# Mutations in a minibinder against a UpxY family antiterminator

Target, a UpxY family transcription antiterminator from Bacteroidia: MPHKWYAIYTRSRYEKRVEKFLREKEVEVYLPLMRVFRRWSDRMKRVEVPLFNSYLFVRTHPSDQRHYYNILQTPGVVRFITFEGQPVPVPDHQIDALQRLSAEGYDLEPADKPLTPGTPVEIKQGPLKGIRGEVLSAGTNKFLIIQIDSLDKSIQVKIPPALVEPTKEV

Starting binder, 65 residues long: NKRKKIIIKLMEELYDIYMEYVFKIWELQDKSEDEDNIEFLDELFQFGKDIYIKIYDFLKALLNQ

This is the structural model for those sequences.
């Protein structure tokens, strides 16, 4: 089977340590971060903290018991996120979107699941071309929403309104 | 089928029990000031994780039959 992205649950405040341990074992891992300001001495310092407490993503195929146990035995890892007893893949395009948005300097933020669906959109140009999601407007601001259903979590990213166009495709 | 639904239900209940065990271990570690106790609780966490994995894997194998 091909490798896919899966979410794992970790001990709180161990996400960066778990990411490091997994990388040392050559496991492909992604820990989404958000930028926040923290007081440091008598200054404000920008720091990166986990976007979702206790979650990170690994690219693997857990039907291979060697890969499965290697990840599970990592200190601070609790389990894979499962549905009906099986690890649930996260669609590659969602992880790709988060990684590309961060690489282009956009701030990822956790969001509540919207009460009403947003407008389906696609980014049509530039280094983010092809990213799809739903857009919600709040005043003059537009927010791209990415929902990761297996975790019941949503991410919002403030985007320039001109970057997105409505799409007929879901 | 009825057997598959029972197995899935047991896997969900196993998960709930395991998470309660894990959270209790971490709660006890957060209250402890003794490094030997913290290490012992880490050993209990790893032991409980190993047991959970074995039971989970058994149930998963039954589910796939």

The site on the target comprised helix residues Tyr14, Tyr68, Tyr69, Leu72 and Gln73, strand residues Tyr9, Val78 and Arg79, and loop residues Arg11, Ser12, Arg13, Thr74, Gly76, Val77, Gly85 and Gln86.

All structures and binding effects described here were computed, not measured. In each round a script mutated the running best, initially the starting binder, which could not be placed confidently on the target.

## Round 1: Tyr15Leu

Tyr15Leu, in the binder's first helix, greatly improved the modelled interface and gave the new running best. The binder now had a defined placement, with Leu15 against target Arg79. Leucine may fit beside arginine's aliphatic stem more easily than the bulkier tyrosine.

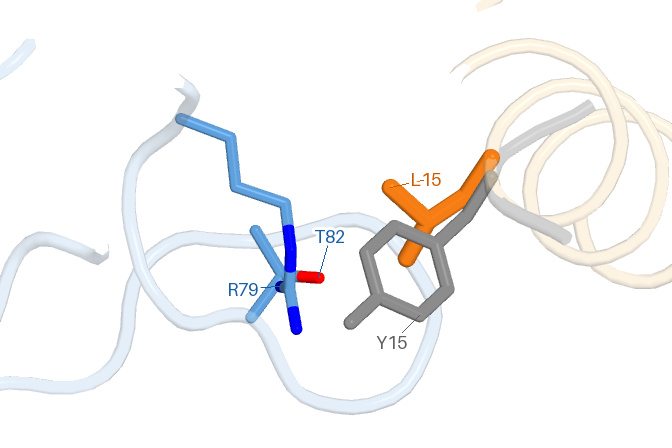
Tyr15Leu beside target Arg79 and Thr82, with the old side chain gray, the new one orange and target residues blue. These views use one predicted model apiece and draw its polar contacts as dashes; the text goes by what most predictions agree on, which may be fewer bonds.

## Round 2: Tyr18Leu, Met19Trp, Lys60Tyr

Tyr18Leu, Met19Trp and Lys60Tyr came out far behind in the prediction and were dropped. Binder Tyr18 had lain against target Val78 and hydrogen-bonded to its backbone, Met19 had touched target Tyr9, Val78 and Arg79, and Lys60 had grazed target Gln86. No reliable complex remained, perhaps because leucine lacked the hydroxyl or tryptophan crowded the strands.

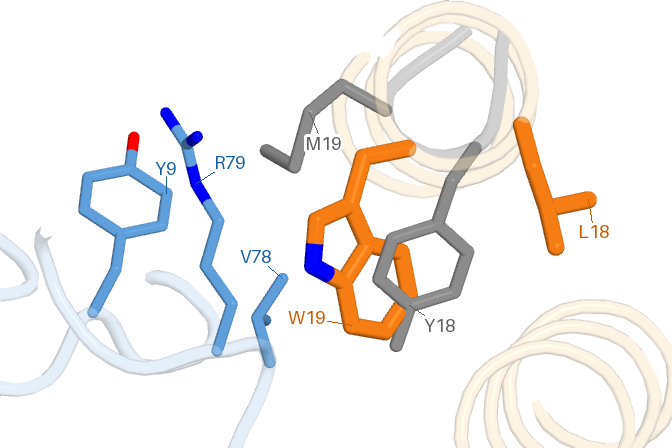
Met19Trp and Tyr18Leu with target Tyr9, Val78 and Arg79.

## Round 3: Val22Asp

Val22Asp was predicted to be very harmful and was discarded. Binder Val22 had rested on target Val78, whereas aspartate left the binder's position uncertain. Burying a charge against that hydrophobic side chain was probably costly.

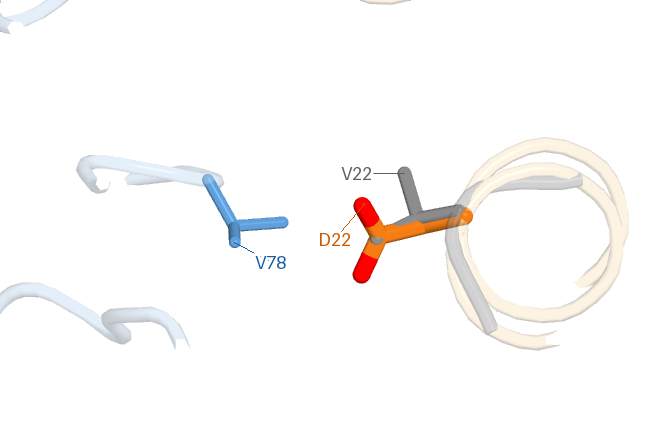
Val22Asp overlaid on the earlier pose, with target Val78.

## Round 4: Tyr18Phe, Gln46Asn, Ile53Glu

With Tyr18Phe, Gln46Asn and Ile53Glu, the modelled interface deteriorated sharply, and none was kept. The binder lost the hydroxyl that had bonded to target Val78, shortened an amide that had reached target Gln73, and gained a charge where Ile53 had met target Tyr69 and Leu72. Any of these could explain why it no longer docked convincingly.

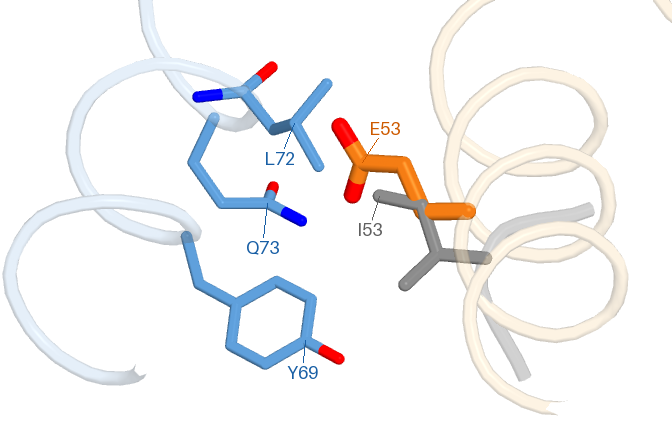
Ile53Glu overlaid on the earlier pose, with target Tyr69, Leu72 and Gln73.

## Round 5: Ile8Thr, Gln29Glu, Asp57Ser

Ile8Thr, Gln29Glu and Asp57Ser were together predicted to be harmless, leaving the running best unchanged. Binder Thr8 touched target Glu84 as isoleucine had, and Glu29 turned a hydrogen bond with target Arg11 into a salt bridge. Binder Ser57 hydrogen-bonded to target Gln65 instead of Tyr69. Elsewhere, binder Lys60 gained a bond to the backbone of target Pro62, while Asp50 lost one to target Gln73. The gains and losses may have cancelled.

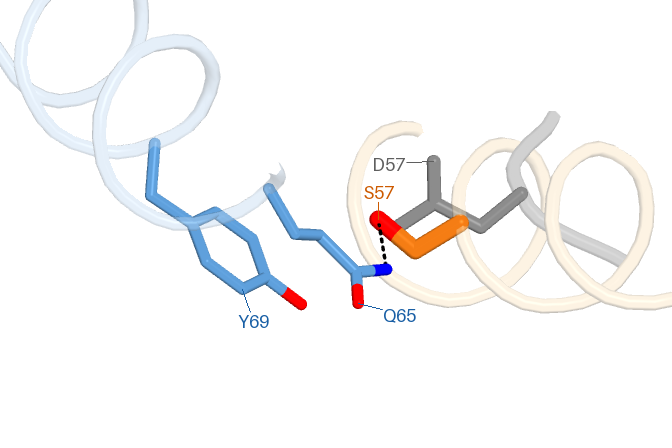
Asp57Ser with target Gln65 and Tyr69.

## Round 6: Ile8Met, Tyr18Lys, Asp57Pro

The prediction put Ile8Met, Tyr18Lys and Asp57Pro far behind, and they were set aside. The old side chains had contacted target Glu84, Val78 and Tyr69 respectively, but the variant had no dependable placement. Lysine probably suited Val78 poorly, and proline may have distorted the binder's second helix.

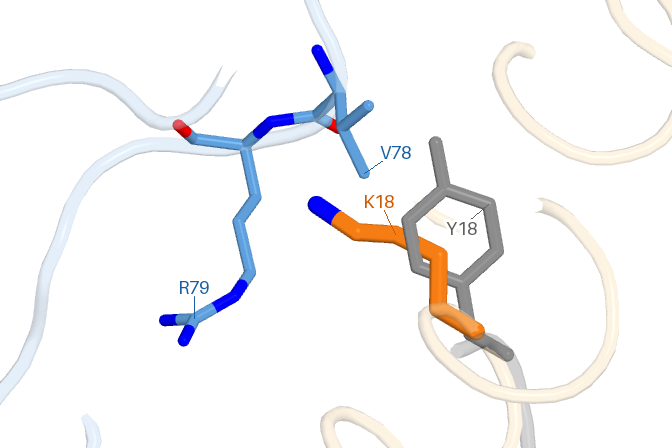
Tyr18Lys overlaid on the earlier pose, with target Val78 and Arg79.

## Round 7: Lys24Phe, Asp30Arg, Ile53Tyr

Lys24Phe, Asp30Arg and Ile53Tyr came out ahead in the prediction and were carried forward. Binder Tyr53 kept isoleucine's contacts with target Tyr69 and Leu72, and also reached the target's Arg79 and hydrogen-bonded to its Phe80 backbone. Binder position 24 had no steady contact before or after, and position 30 lost a faint one with target Arg11. Hydrogen bonds from binder Lys49 to target Thr74 and from Asp50 to target Gln73 also disappeared. Tyrosine's reach and hydroxyl were a plausible source of the gain, though never tested alone.

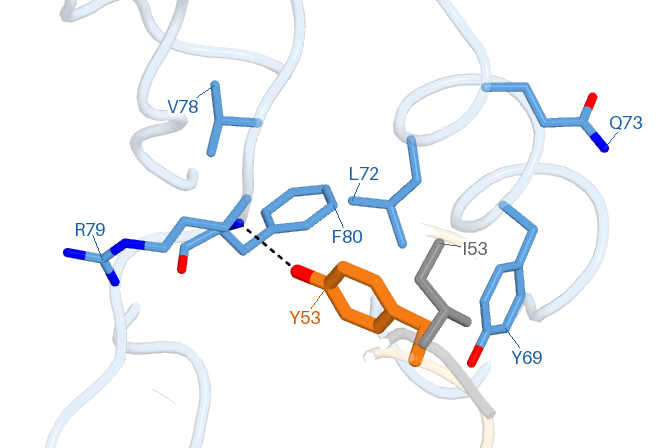
Ile53Tyr with target Tyr69, Leu72, Gln73, Val78, Arg79 and Phe80.

## Round 8: Phe23Asp

Phe23Asp came out about level in the prediction and was not adopted. Binder Phe23 had only brushed target Tyr9, and aspartate made no lasting contact. Unlike neighbouring position 22, this one seemed peripheral enough to tolerate a charge.

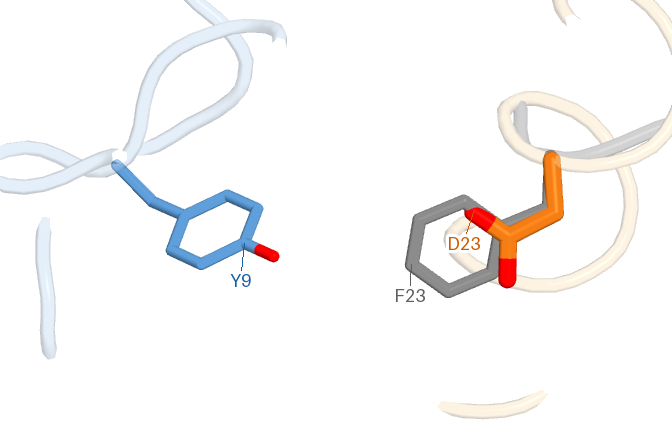
Phe23Asp with target Tyr9.

## Round 9: Tyr18Arg

Tyr18Arg made the modelled interface deteriorate severely and was rejected. This mutation alone left the binder without a credible placement. Flexible, charged arginine apparently could not reproduce tyrosine's combination of ring packing and a backbone hydrogen bond at target Val78.

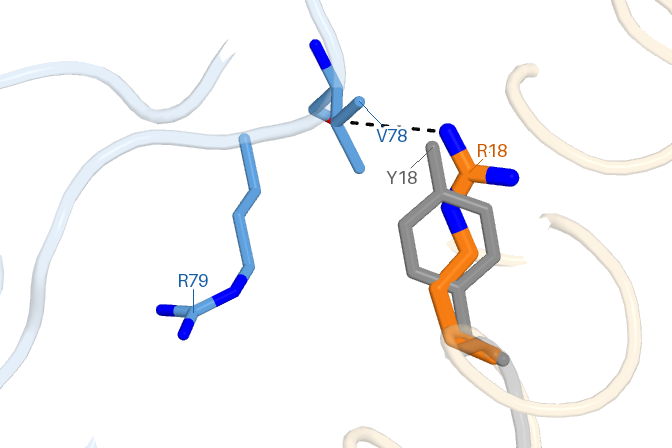
Tyr18Arg with target Val78 and Arg79.

## Round 10: Trp26Asp

Trp26Asp was predicted to be helpful and entered the running best. Binder Trp26 had leaned on target Arg11 and Val78. Aspartate sat against target Arg11 and Ser12, forming a salt bridge with the former and a hydrogen bond to the latter's backbone. Binder Arg30, Asp42 and Phe45 gained contacts with target Arg13, Tyr14 and Arg11 respectively, while Ile8 left target Glu84. A small acid seemed to complement this basic loop better than a large ring.

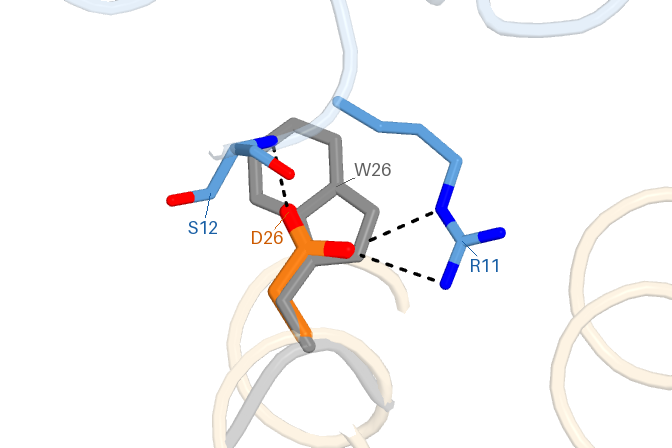
Trp26Asp with target Arg11 and Ser12, the old binder overlaid on the new pose.

## Round 11: Leu15Ile, Ile25Glu, Lys49Asn

Together, Leu15Ile, Ile25Glu and Lys49Asn were predicted to be very harmful and were dropped. Binder Lys49 had hydrogen-bonded to the backbone of target Leu72, Thr74 and Val77, which the shorter asparagine probably could not match. The loss of a defined complex could also have come from altered branching beside target Arg79, or from the new charge where binder Ile25 had skimmed target Arg11.

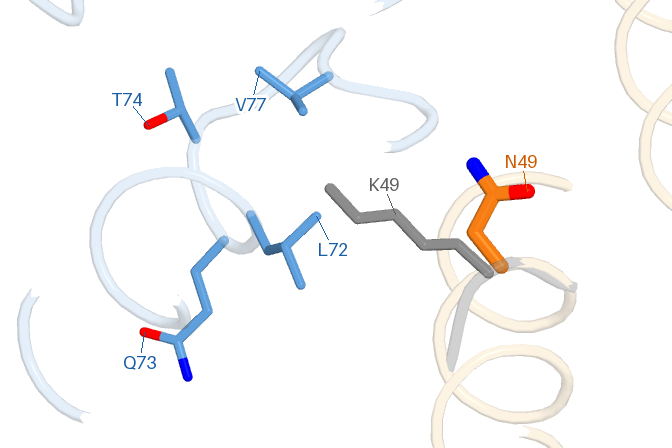
Lys49Asn overlaid on the earlier pose, with target Leu72, Gln73, Thr74 and Val77.

## Round 12: Asp26Tyr, Leu41His, Lys49Ala

Asp26Tyr, Leu41His and Lys49Ala fell far behind in the prediction, so the running best stood. The variant, which could not be placed reliably, lacked both the acid paired with target Arg11 and the amine bonded to the target backbone. These seemed likelier causes than replacing binder Leu41, whose contact with target Arg11 had been marginal.

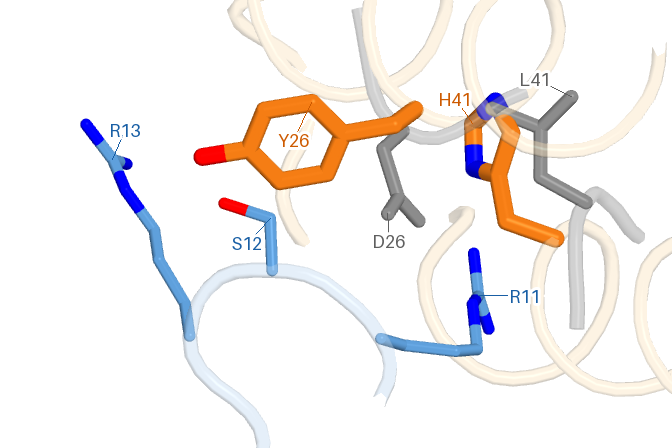
Asp26Tyr and Leu41His overlaid on the earlier pose, with target Arg11, Ser12 and Arg13.

## Round 13: Phe45Tyr

With Phe45Tyr the modelled interface deteriorated, and phenylalanine stayed. Both rings lay against target Arg11 and Val78. The added hydroxyl bonded to the backbone of target Val77, but binder Lys49 lost its bond to target Thr74. The hydroxyl may have competed with lysine for the same loop, so that the new bond cost more than it gave.

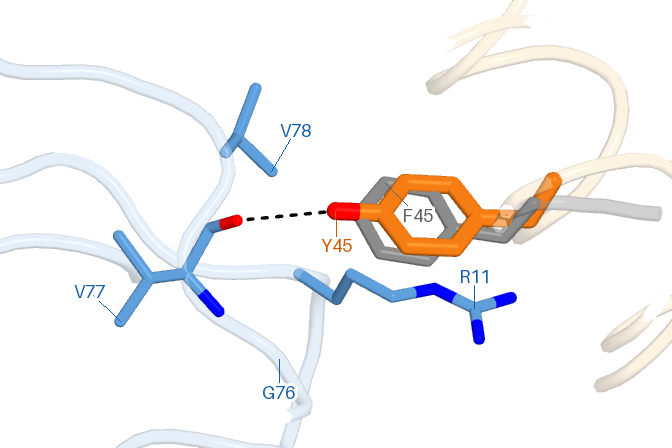
Phe45Tyr with target Arg11, Gly76, Val77 and Val78.

## Round 14: Ile8Lys, Tyr21Phe, Gln29Glu

Ile8Lys, Tyr21Phe and Gln29Glu improved the modelled interface, and all were kept. Binder Gln29 had hydrogen-bonded to target Arg11 and Tyr14. Glutamate formed a salt bridge with the arginine, kept the bond to the tyrosine and also packed against it. Binder positions 8 and 21 made no steady contact before or after, while Lys60 gained a bond to the backbone of target Gly85.

Charge pairing was a likely contributor. However, Gln29Glu was never isolated, and it had brought no net gain with different partners on an earlier design in round 5.

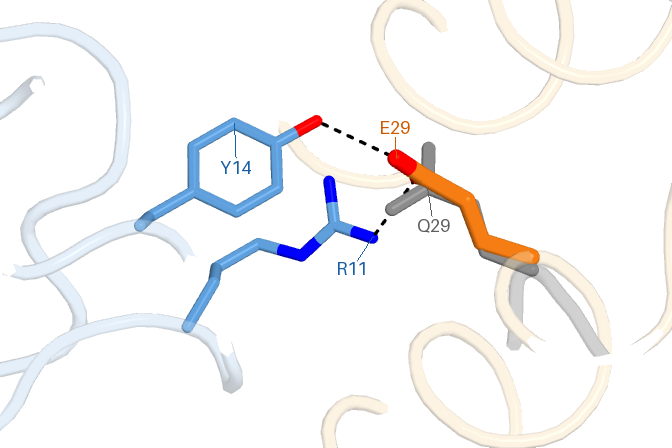
Gln29Glu with target Arg11 and Tyr14.

## Round 15: Asp26Gln, Glu29Tyr, Phe45Tyr

Asp26Gln, Glu29Tyr and Phe45Tyr were predicted to be strongly harmful and were discarded. Two acids that had paired with target Arg11 became neutral, and no convincing complex formed. Phe45Tyr alone had caused a smaller setback, so the lost salt bridges probably added to the damage.

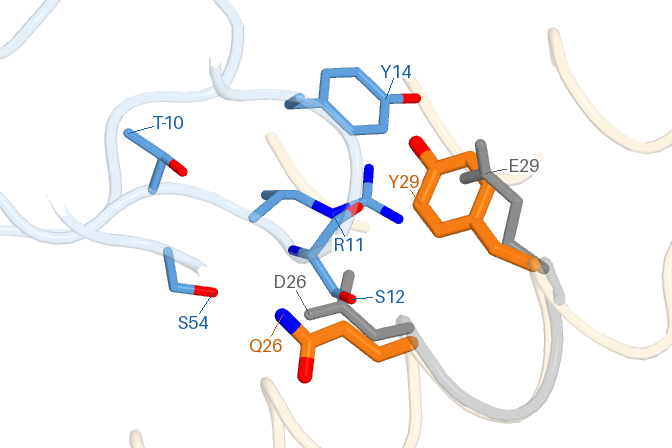
Asp26Gln and Glu29Tyr overlaid on the earlier pose, with target Thr10, Arg11, Ser12, Tyr14 and Ser54.

## Round 16: Arg30Gln, Asp42Leu, Asp57Ile

Arg30Gln, Asp42Leu and Asp57Ile came out far behind in the prediction and were not kept. Binder Arg30 had touched target Arg13 despite their like charges, Asp42 had formed a salt bridge with target Arg11 and a hydrogen bond with target Tyr14, and Asp57 had bonded to target Tyr69. The variant's placement was unresolved. Losing the acids' polar contacts may have outweighed any relief from repulsion.

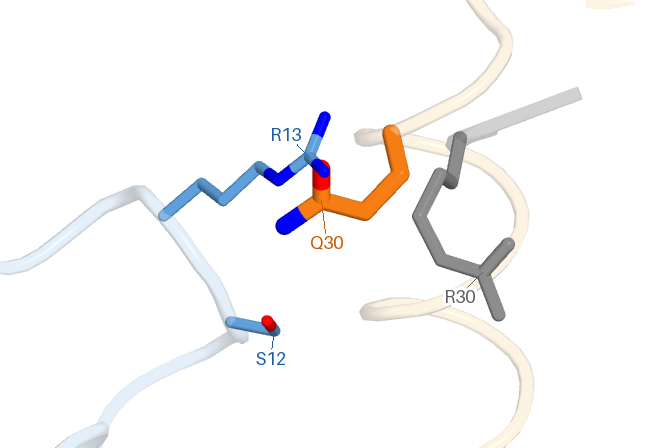
Arg30Gln overlaid on the earlier pose, with target Ser12 and Arg13.

## The resulting design

The best design emerged from round 14 and was far ahead of the start in the prediction, with a confidently modelled interface. It carried Ile8Lys, Tyr15Leu, Tyr21Phe, Lys24Phe, Trp26Asp, Gln29Glu, Asp30Arg and Ile53Tyr.

Final sequence: NKRKKIIKKLMEELLDIYMEFVFFIDELERKSEDEDNIEFLDELFQFGKDIYYKIYDFLKALLNQ

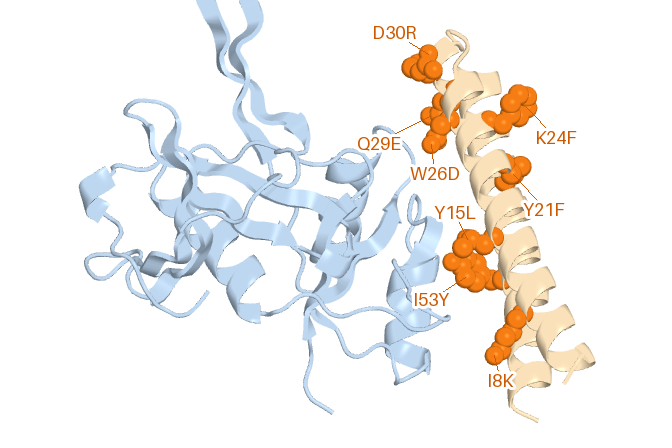
The whole final complex, with the target pale blue, the binder pale orange and side chains that differ from the start as orange spheres.

## What the predictions favored

Against the target's strands, the predictions favored a nonpolar face: binder Leu15 on target Arg79, and binder Tyr18, Met19, Val22 and Phe45 around target Val78. Around target Arg11 they favored acids, with binder Asp26, Glu29 and Asp42 each forming a salt bridge.

They also favored side chains that hydrogen-bond to the target's backbone. In the final model, binder Tyr18 and Tyr53 reached it at target Val78, binder Lys49 at target Leu72, Thr74 and Val77, and binder Tyr56 and Lys60 at target Gly85.

Single mutations argued against tyrosine at binder positions 15 and 45, arginine at 18 and aspartate at 22, whereas peripheral position 23 tolerated a charge. Replacing binder Asp26, Glu29, Asp42 or Lys49 also looked best avoided, although those predictions came from combined mutations.